# Substitutions in a nanobody against a cyclophilin-like domain-containing protein from Intestinibaculum porci

Target sequence: MKKLLTVLLVLGLWGCSSKKDTGSDTNNQENVKVEEKQQAKTMTLSVNKQKYKVTLLSNKSANSLLSIAPIELNCAKDRHGYYCELDNALNVADKTAGAMKKGDLYVKGGHTLYIATKAETLNTKITRLGTIDEKGVDALAKSDGVGTINK

Starting nanobody (VHH) sequence: QVQLQESGGGLVQAGGSLRLSCAASGRTSRIVAMGWFRQAPGKEREFVATISLATGRTYYTDSVKGRFTISRDNAKNTVYLQMNSLKPDDTAVYYCAAGRYFRKGTTKESDYAYWGQGTQVTVSS

Co-folded model of the target and the binder:
């Protein structure tokens, strides 16, 4: 019976700070679940002793990237960006890329993880996963070797 | 293409030690993981140990923990498997394998793109 009482908190009590509700469970489960699903998740990319915050979209493809971390990958650069090869395909929902911005994180073909290092328009089909803070992108554009992706 | 060449196998008495070597050649810049699998007669090939060439992190199958040690020499593109306190159950063909990523659970054959020919280890009672 008490297993259904795992509702985290009664958050509407901010203004009633003297209230020690006993056994008052707040069942905001439906609305809370929707709001929690919208929360952005983050990861860390580590390259050459530098750490970059990765902000993920809330989609199945981004969740599949999160599920394989921590992972060490061989990475390099090309004219489109910094990229790492995955041997296990991610879940994808490929769409024409369109306008890319510095810091866009995406996967091509399920296996090639990219961070865009410049603005450009691409007509290839890709799956968007998130973004990296653009201020770190210039350093990535000059990098290769092992990239480590952590939760 | 990456080529892997094992060496160091042989016949040893139970309780003894052997050191296997695996030298990688070719386009080794794409390798992040190297490891060992073994196959006893009539059995499926099973994971033994793996090491990250970037960080040196290791994983072992339970039956070899405390007895086997995997190590690397990146300058020689070589990994080693030091096998101590050998048991007859360790008798197998040992295969070197190399992969293009490393993570917790990089212990399946499908994680490894390149394979050696194998070296025989026989542990007599």
């Amino acid at each position: 019976m008490k297993k259904l009482l795992t509702v985290l908190l009664v958050l509407g009590l901010w203004g009633c700070s003297s209230k020690k509700d006993t056994g008052s469970d707040t069942n905001n489960q439906e609305n809370v679940k929707v709001e929690e699903k919208q929360q952005a998740k983050t990861m860390t990319l580590s390259v050459n002793k530098q750490k970059y915050k990765v902000t993920l979209l809330s989609n199945k493809s981004a969740n599949s990237l999160l599920s394989i971390a921590p992972i060490e990958l061989n990475c390099a650069k090309d004219r489109h960006g910094y990229y790492c090869e995955l041997d296990n395909a991610l879940n994808v929902a490929d769409k024409t890329a369109g306008a890319m911005k510095k810091g866009d994180l995406y996967v091509k073909g399920g296996h090639t993880l990219y961070i865009a290092t410049k603005a450009e328009t691409l007509n290839t089909k890709i799956t968007r996963l998130g973004t990296i803070d653009e201020k770190g992108v210039d350093a990535l554009a000059k990098s290769d070797g092992v990239g480590t992706i952590n939760k | 293409q990456v080529q892997l060449q094992e060496s160091g196998g042989g016949l040893v008495q139970a309780g003894g030690s052997l050191r296997l070597s695996c030298a990688a050649s070719g386009r080794t810049s794409r390798i992040v993981a190297m490891g060992w699998f073994r196959q006893a007669p009539g059995k499926e090939r099973e994971f033994v140990a793996t090491i990250s060439l970037a960080t040196g992190r290791t994983y072992y199958t339970d039956s070899v923990k405390g007895r086997f040690t995997i190590s690397r020499d990146n300058a020689k593109n070589t990994v080693y498997l030091q096998m101590n306190s050998l048991k007859p159950d360790d008798t197998a063909v040992y295969y070197c394998a190399a992969g293009r990523y490393f993570r917790k659970g990089t212990t399946k054959e499908s994680d490894y793109a390149y394979w050696g020919q194998g070296t025989q280890v026989t542990v007599s009672s």

The site on this Intestinibaculum porci protein centred on a strand running from Ile71 to Asn74, together with Ile68 in a helix, Pro70 and Asp87 in loops, and Val146 in another strand. In the starting binder, Val32 (CDR1) lay against target Glu72 and Asn74, Ser52 and Thr55 (CDR2) hydrogen-bonded to Glu72, and Arg100 to Arg103 (CDR3) covered target Ile71, Glu72 and Asp87. Numbering is sequential along each chain and follows no antibody scheme.

All structures and effects reported here came from computational prediction rather than measurement. Each mutant was built from and compared with the best design up to that point, termed the parent.

## 1. F102I

The F102I mutant was predicted to be a weaker binder than the parent. Binder Phe102 had joined target Glu72 through a backbone-to-backbone hydrogen bond while also packing against it. The mutant could not be placed reliably, but a β-branched side chain may be a poor stand-in for the flat ring.

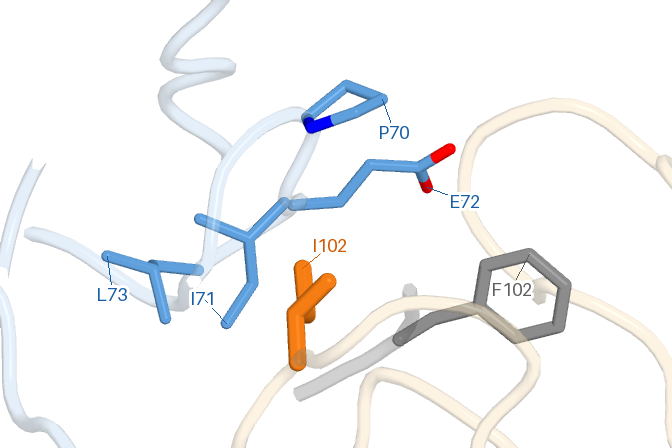
F102I overlaid on the parent's pose beside target Pro70 to Leu73, with the old side chain gray, the new one orange and target residues blue. Each close-up shows one of several predicted models, with close polar atoms joined by dashes; some don't hold up in repeat predictions, and the text doesn't count them.

## 2. S52R and R103D

For S52R with R103D, the prediction was worse binding. In the parent, Ser52 hydrogen-bonded to target Glu72 and Arg103 rested on target Ile71. No dependable pose emerged. Arginine may have been too long to replace the serine despite its complementary charge, and aspartate offers little nonpolar surface, but the two effects were not separated.

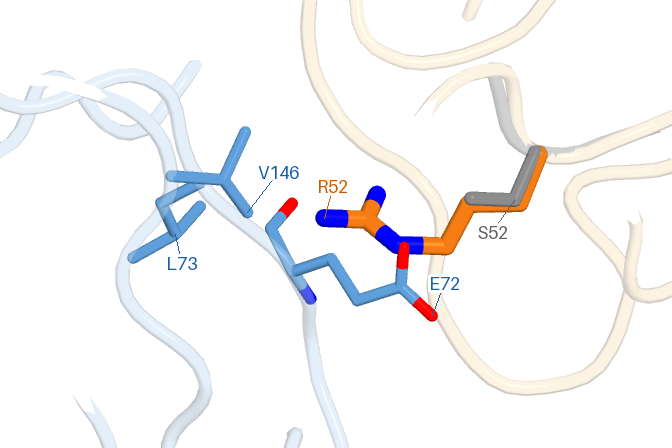
S52R superimposed on the parent's pose, with target Glu72, Leu73 and Val146.

## 3. R100A and F102K

Following R100A and F102K, predicted affinity decreased relative to the parent. The substitutions removed both the charge that paired binder Arg100 with target Asp87 and the ring of binder Phe102 beside target Glu72. Either loss could have mattered, and the mutant's binding geometry remained uncertain.

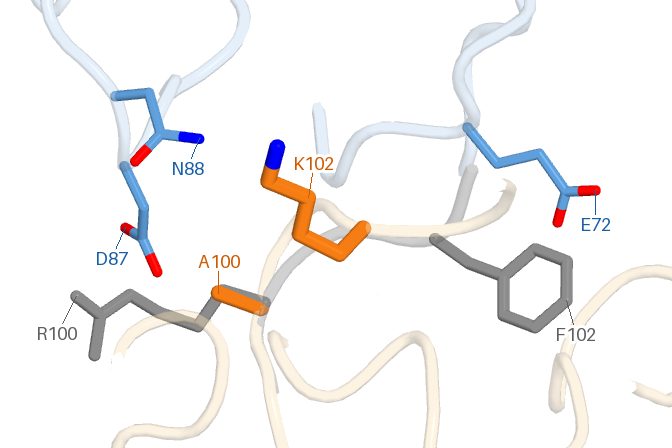
R100A and F102K laid onto the parent's pose near target Glu72, Asp87 and Asn88.

## 4. R30S and D111K

Comparing the R30S and D111K mutant with the parent gave the advantage in computed binding to the parent. Binder Arg30 in CDR1 had only grazed target Asn74, and binder Asp111 in CDR3 had no persistent partner on the target. These sparse contacts did not explain the decline, and the mutant gave no trustworthy pose.

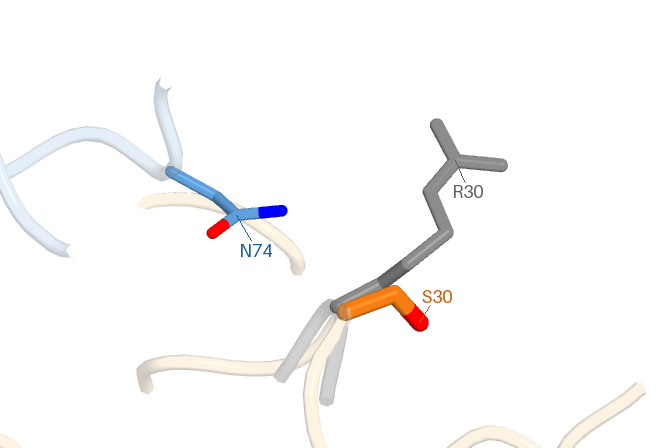
R30S overlaid on the parent's pose next to target Asn74.

## 5. R30G and V32T

When R30G and V32T were introduced, the modelled complex was weaker, and its arrangement was unresolved. Threonine put a hydroxyl in place of a methyl where binder Val32 had packed against target Glu72 and Asn74. Glycine removed the binder side chain near Asn74 and may have loosened CDR1. Neither could be blamed individually.

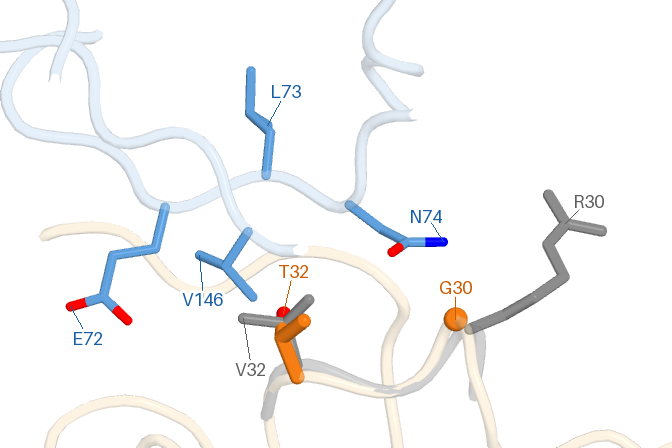
R30G and V32T on the parent's pose, with target Glu72, Leu73, Asn74 and Val146.

## 6. T55S

In terms of predicted binding, T55S was a large improvement over the parent. Serine kept the CDR2 hydrogen bond to target Glu72 while giving up threonine's packing against it. Elsewhere, binder Ser29 gained a backbone hydrogen bond to target Asn74, Tyr101 reached target Leu86 and Arg103 reached target Ile68, although Ala54 left target Val146.

Removing the methyl while keeping the hydroxyl plausibly let the loops settle better around the strand. This mutant became the parent.

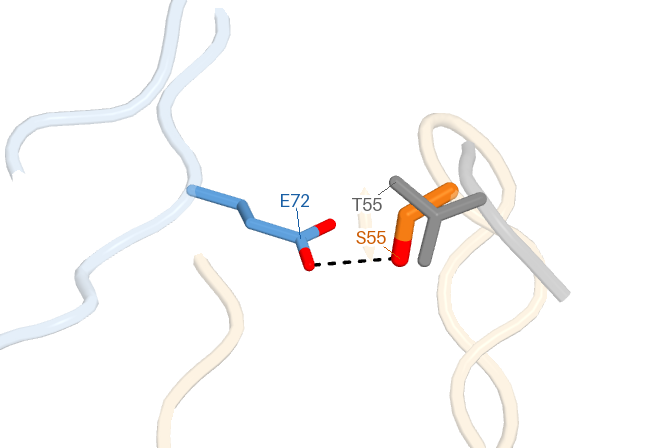
T55S beside target Glu72.

## 7. S29D and F102L

The S29D and F102L mutant was predicted to bind far more weakly than the parent. Both positions had made backbone hydrogen bonds, Ser29 with target Asn74 and Phe102 with target Glu72. Such bonds can in principle survive substitution, but the mutant could not be positioned with confidence. Loss of the aromatic ring was one possible cause, and the new charge in CDR1 another.

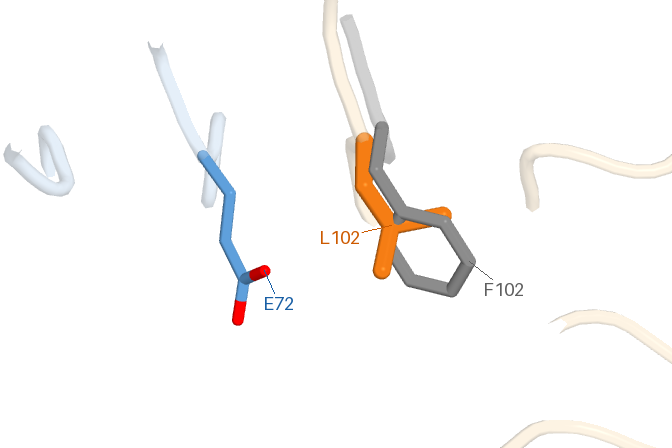
F102L beside target Glu72.

## 8. R30S

For R30S alone, the computed verdict was worse binding. Binder Arg30 had brushed target Asn74, Cys75 and Ala76, whereas serine brushed only Asn74. Binder Ala54 regained target Val146, but the Ser29 bond to target Asn74, a salt bridge from Arg57 to target Glu72 and Tyr101 packing against target Leu86 all disappeared. In this parent, the cost therefore seemed to arise indirectly.

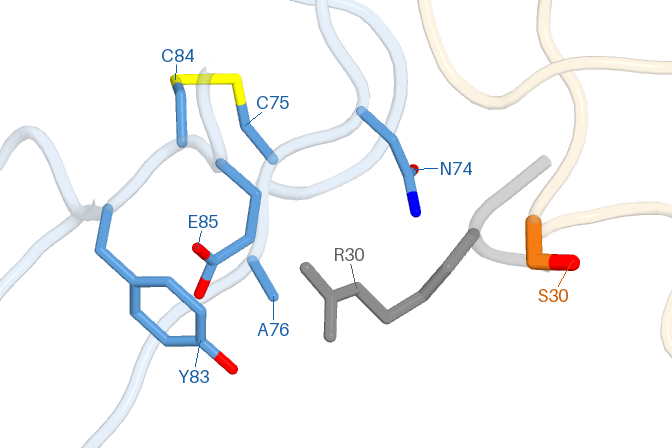
R30S with target Asn74 to Ala76 and Tyr83 to Glu85.

## 9. R30F

Following R30F, predicted affinity fell sharply relative to the parent. Binder Phe30 made a backbone hydrogen bond to target Asn74 in place of arginine's glancing contacts. Binder Arg57 also gained packing against target Pro70, and Lys104 gained packing and a backbone bond with target Ile68. These additions did not account for the result, which showed that a longer list of contacts can accompany a poorer prediction.

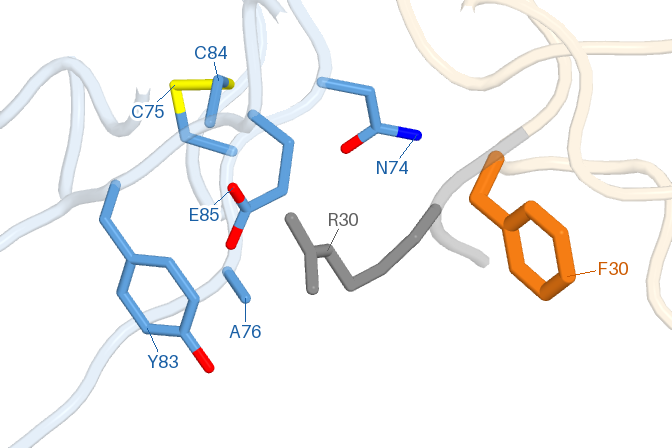
R30F with target Asn74 to Ala76 and Tyr83 to Glu85.

## 10. S55F

Between S55F and the parent, modelled binding strongly favored the parent. Phenylalanine lacks the hydroxyl with which binder Ser55 could hydrogen-bond to target Glu72, and no reliable pose was found. Taken with the preference for serine over threonine, this suggested a position suited to a small polar group.

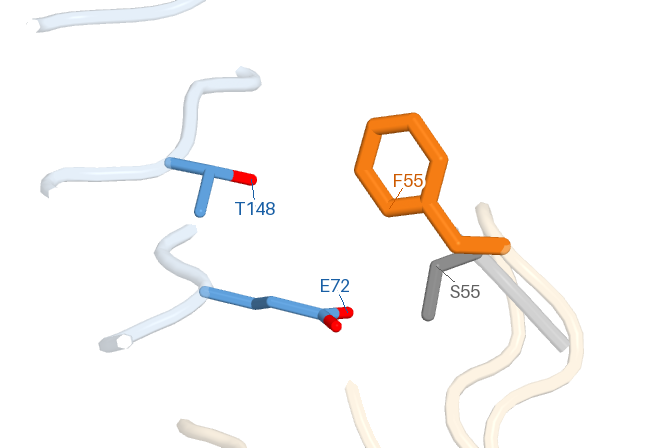
S55F overlaid on the parent's pose near target Glu72 and Thr148.

## 11. R103V

When R103V was introduced, the predicted complex was much weaker. In this parent, Arg103 packed against target Ile68 and formed a salt bridge with target Asp87. Valine packed against target Ile68 and Ile71 but could not pair with the acid.

Binder Lys104 gained a backbone bond to target Ile68 while approaching the like-charged target Lys151, and binder Asp111 was no longer close to Asp87. The lost salt bridge and new repulsion probably outweighed the gains.

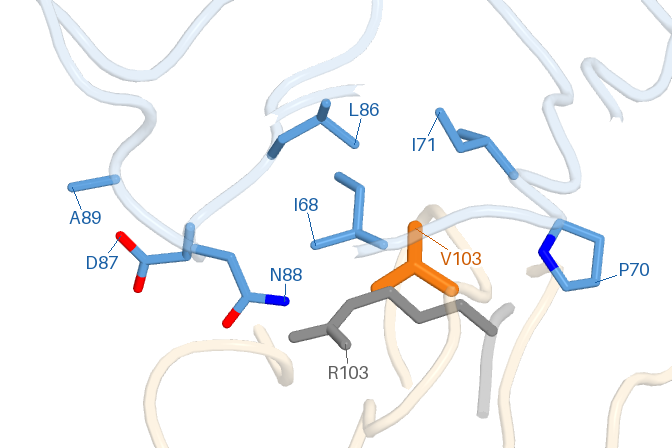
R103V among target Ile68, Pro70, Ile71 and Leu86 to Ala89.

## 12. R57N and K104I

In computed binding, R57N with K104I was an improvement over the parent. In CDR2, Asn57 replaced arginine's salt bridge to target Glu72 with a hydrogen bond. In CDR3, Lys104 had scarcely reached target Pro70, whereas Ile104 formed a backbone-to-backbone hydrogen bond with it and packed against both Pro70 and Glu72.

Binder Arg100 took over the salt bridge to target Asp87 from Arg103, Tyr101 gained packing against target Ile71, and Asp111 no longer lay near the like-charged Asp87. The bond from binder Ser29 to target Asn74 was lost. A nonpolar residue may suit the proline surface better than lysine, although neither substitution was tested alone. Both were carried forward.

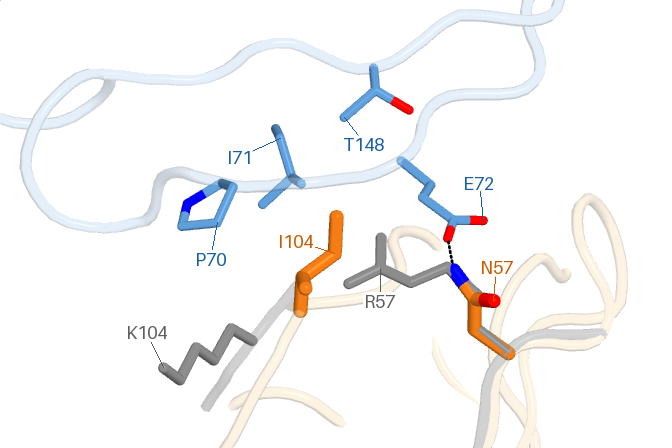
R57N and K104I, with the previous binder laid onto the new pose, near target Pro70, Ile71, Glu72 and Thr148.

## 13. N57W

The N57W mutant was expected to be a weaker binder than the new parent. Binder Asn57 had hydrogen-bonded to target Glu72, while tryptophan found no lasting contact. Binder Arg103 also lost its hydrogen bond to the backbone of target Ile68. The large ring apparently supplied no packing to compensate.

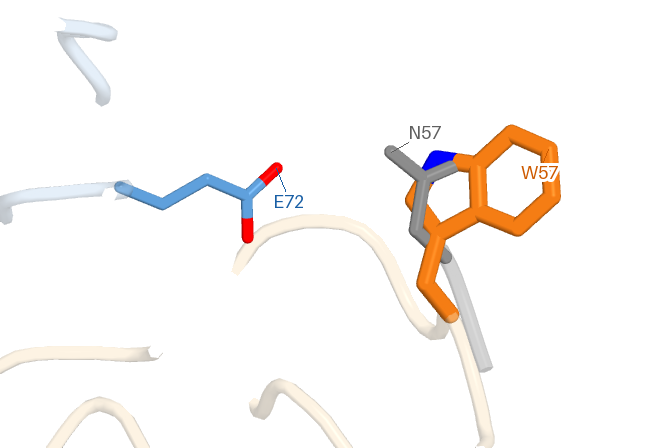
N57W near target Glu72.

## 14. S52L and R103Y

For S52L with R103Y, the prediction was far worse binding. Leucine removed the hydroxyl that binder Ser52 offered to target Glu72. Tyrosine replaced an arginine that had hydrogen-bonded to the backbone of target Ser67 and Ile68 and packed against Ile68. Either change could have disrupted polar contacts, but the mutant's placement was too uncertain to tell.

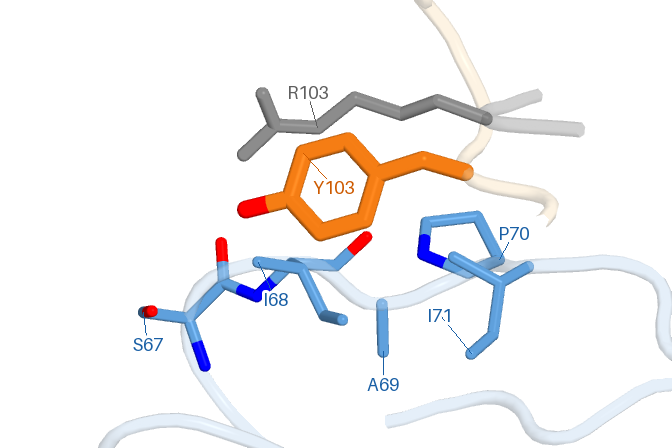
R103Y superimposed on the parent's pose beside target Ser67 to Ile71.

## 15. S52T and R100Y

After S52T and R100Y, modelled affinity dropped steeply from that of the parent. Binder Thr52 packed against target Glu72 without serine's hydrogen bond. Binder Tyr100 kept contact with target Glu85 but lost arginine's packing and salt bridge with target Asp87.

CDR1 gained packing against target Glu72, Leu73 and Cys75, while binder Asn57 lost its bond to Glu72, and Tyr101 and Phe102 lost packing against target Ile71 and Glu72, respectively. The new packing seemed a poor exchange, though each substitution's share was unknown.

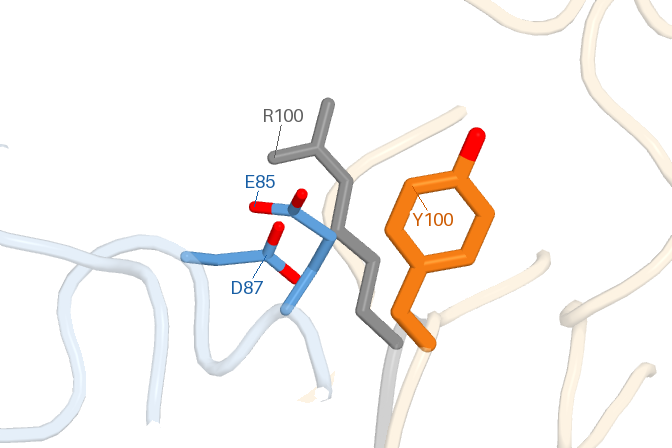
R100Y with target Glu85 and Asp87.

## 16. R30S and T106M

Set against the parent, the R30S and T106M mutant had the advantage in predicted binding. Binder Arg30 had no stable target contact in this parent, and Ser30 only skimmed target Asn74. CDR3 position 106 made no sustained contact as either threonine or methionine. Binder Val32 gained packing against target Glu72 and Val146, and Ala54 also met Val146. The Asn57 bond to Glu72 was lost, as was packing of Arg100 against target Glu85 and Tyr101 against target Leu86.

Because R30S alone had been unfavorable in an earlier parent, the gain might reflect T106M, the changed background or their combination, and the contacts did not settle which. Both substitutions were retained.

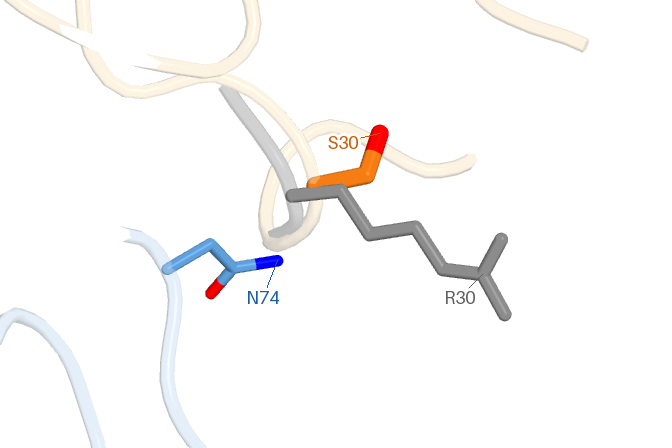
R30S beside target Asn74, with the previous binder laid onto the new pose.

## 17. S55F and F102L

When S55F and F102L were introduced, the computed complex was far weaker and had no well-defined pose. Both altered binder residues that engaged target Glu72, removing the Ser55 hydroxyl and the Phe102 ring. S55F alone had been strongly unfavorable earlier and might have sufficed, so the contribution of leucine remained unclear.

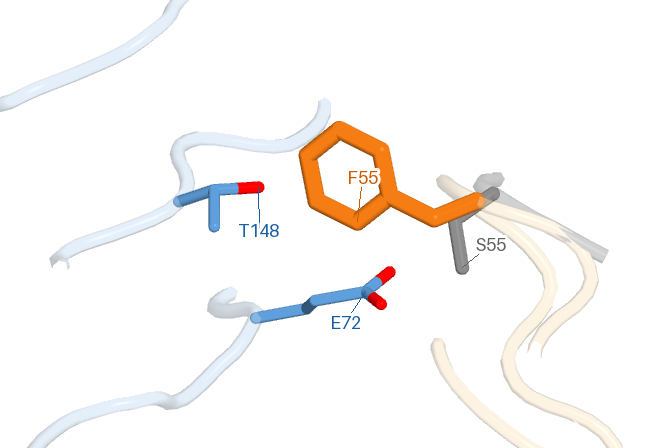
S55F laid onto the parent's pose, with target Glu72 and Thr148.

## Final design and target preferences

The best design was mutant 16, which carried R30S, T55S, R57N, K104I and T106M. It was predicted to bind far better than the starting nanobody, and its interface was modelled with confidence.

Final sequence: QVQLQESGGGLVQAGGSLRLSCAASGRTSSIVAMGWFRQAPGKEREFVATISLASGNTYYTDSVKGRFTISRDNAKNTVYLQMNSLKPDDTAVYYCAAGRYFRIGMTKESDYAYWGQGTQVTVSS

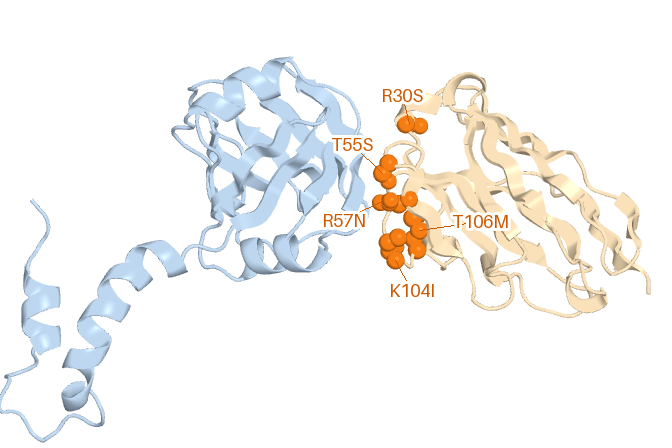
The final complex, with the target pale blue, the binder pale orange and side chains that differ from the start shown as orange spheres.

The predictions favored a binder organized around target Glu72, with small hydroxyl side chains at binder positions 52 and 55 supplying hydrogen bonds. Serine at 55 had the clearest support, outperforming both threonine and phenylalanine in single substitutions. Binder Phe102 added packing and a backbone bond to the same glutamate, and every mutant lacking that ring fared worse.

Around this centre, the favored design paired binder Arg100 with target Asp87, laid Tyr101 and Arg103 against target Ile71, and covered target Val146 with the small nonpolar Val32 and Ala54. Binder Asn57 with Ile104, and Ser30 with Met106, were supported only as pairs, and none was among the main final contacts.

The predictions argued against bulky aromatics at binder positions 30, 55 and 57 and against replacing Arg103 with valine. On the evidence of double mutants, they also disfavored enlarging Ser52 or removing the charge of Arg100. Overall, they favored preserving the compact polar contacts to target Glu72 and the salt bridge to target Asp87 over trading them for more packing.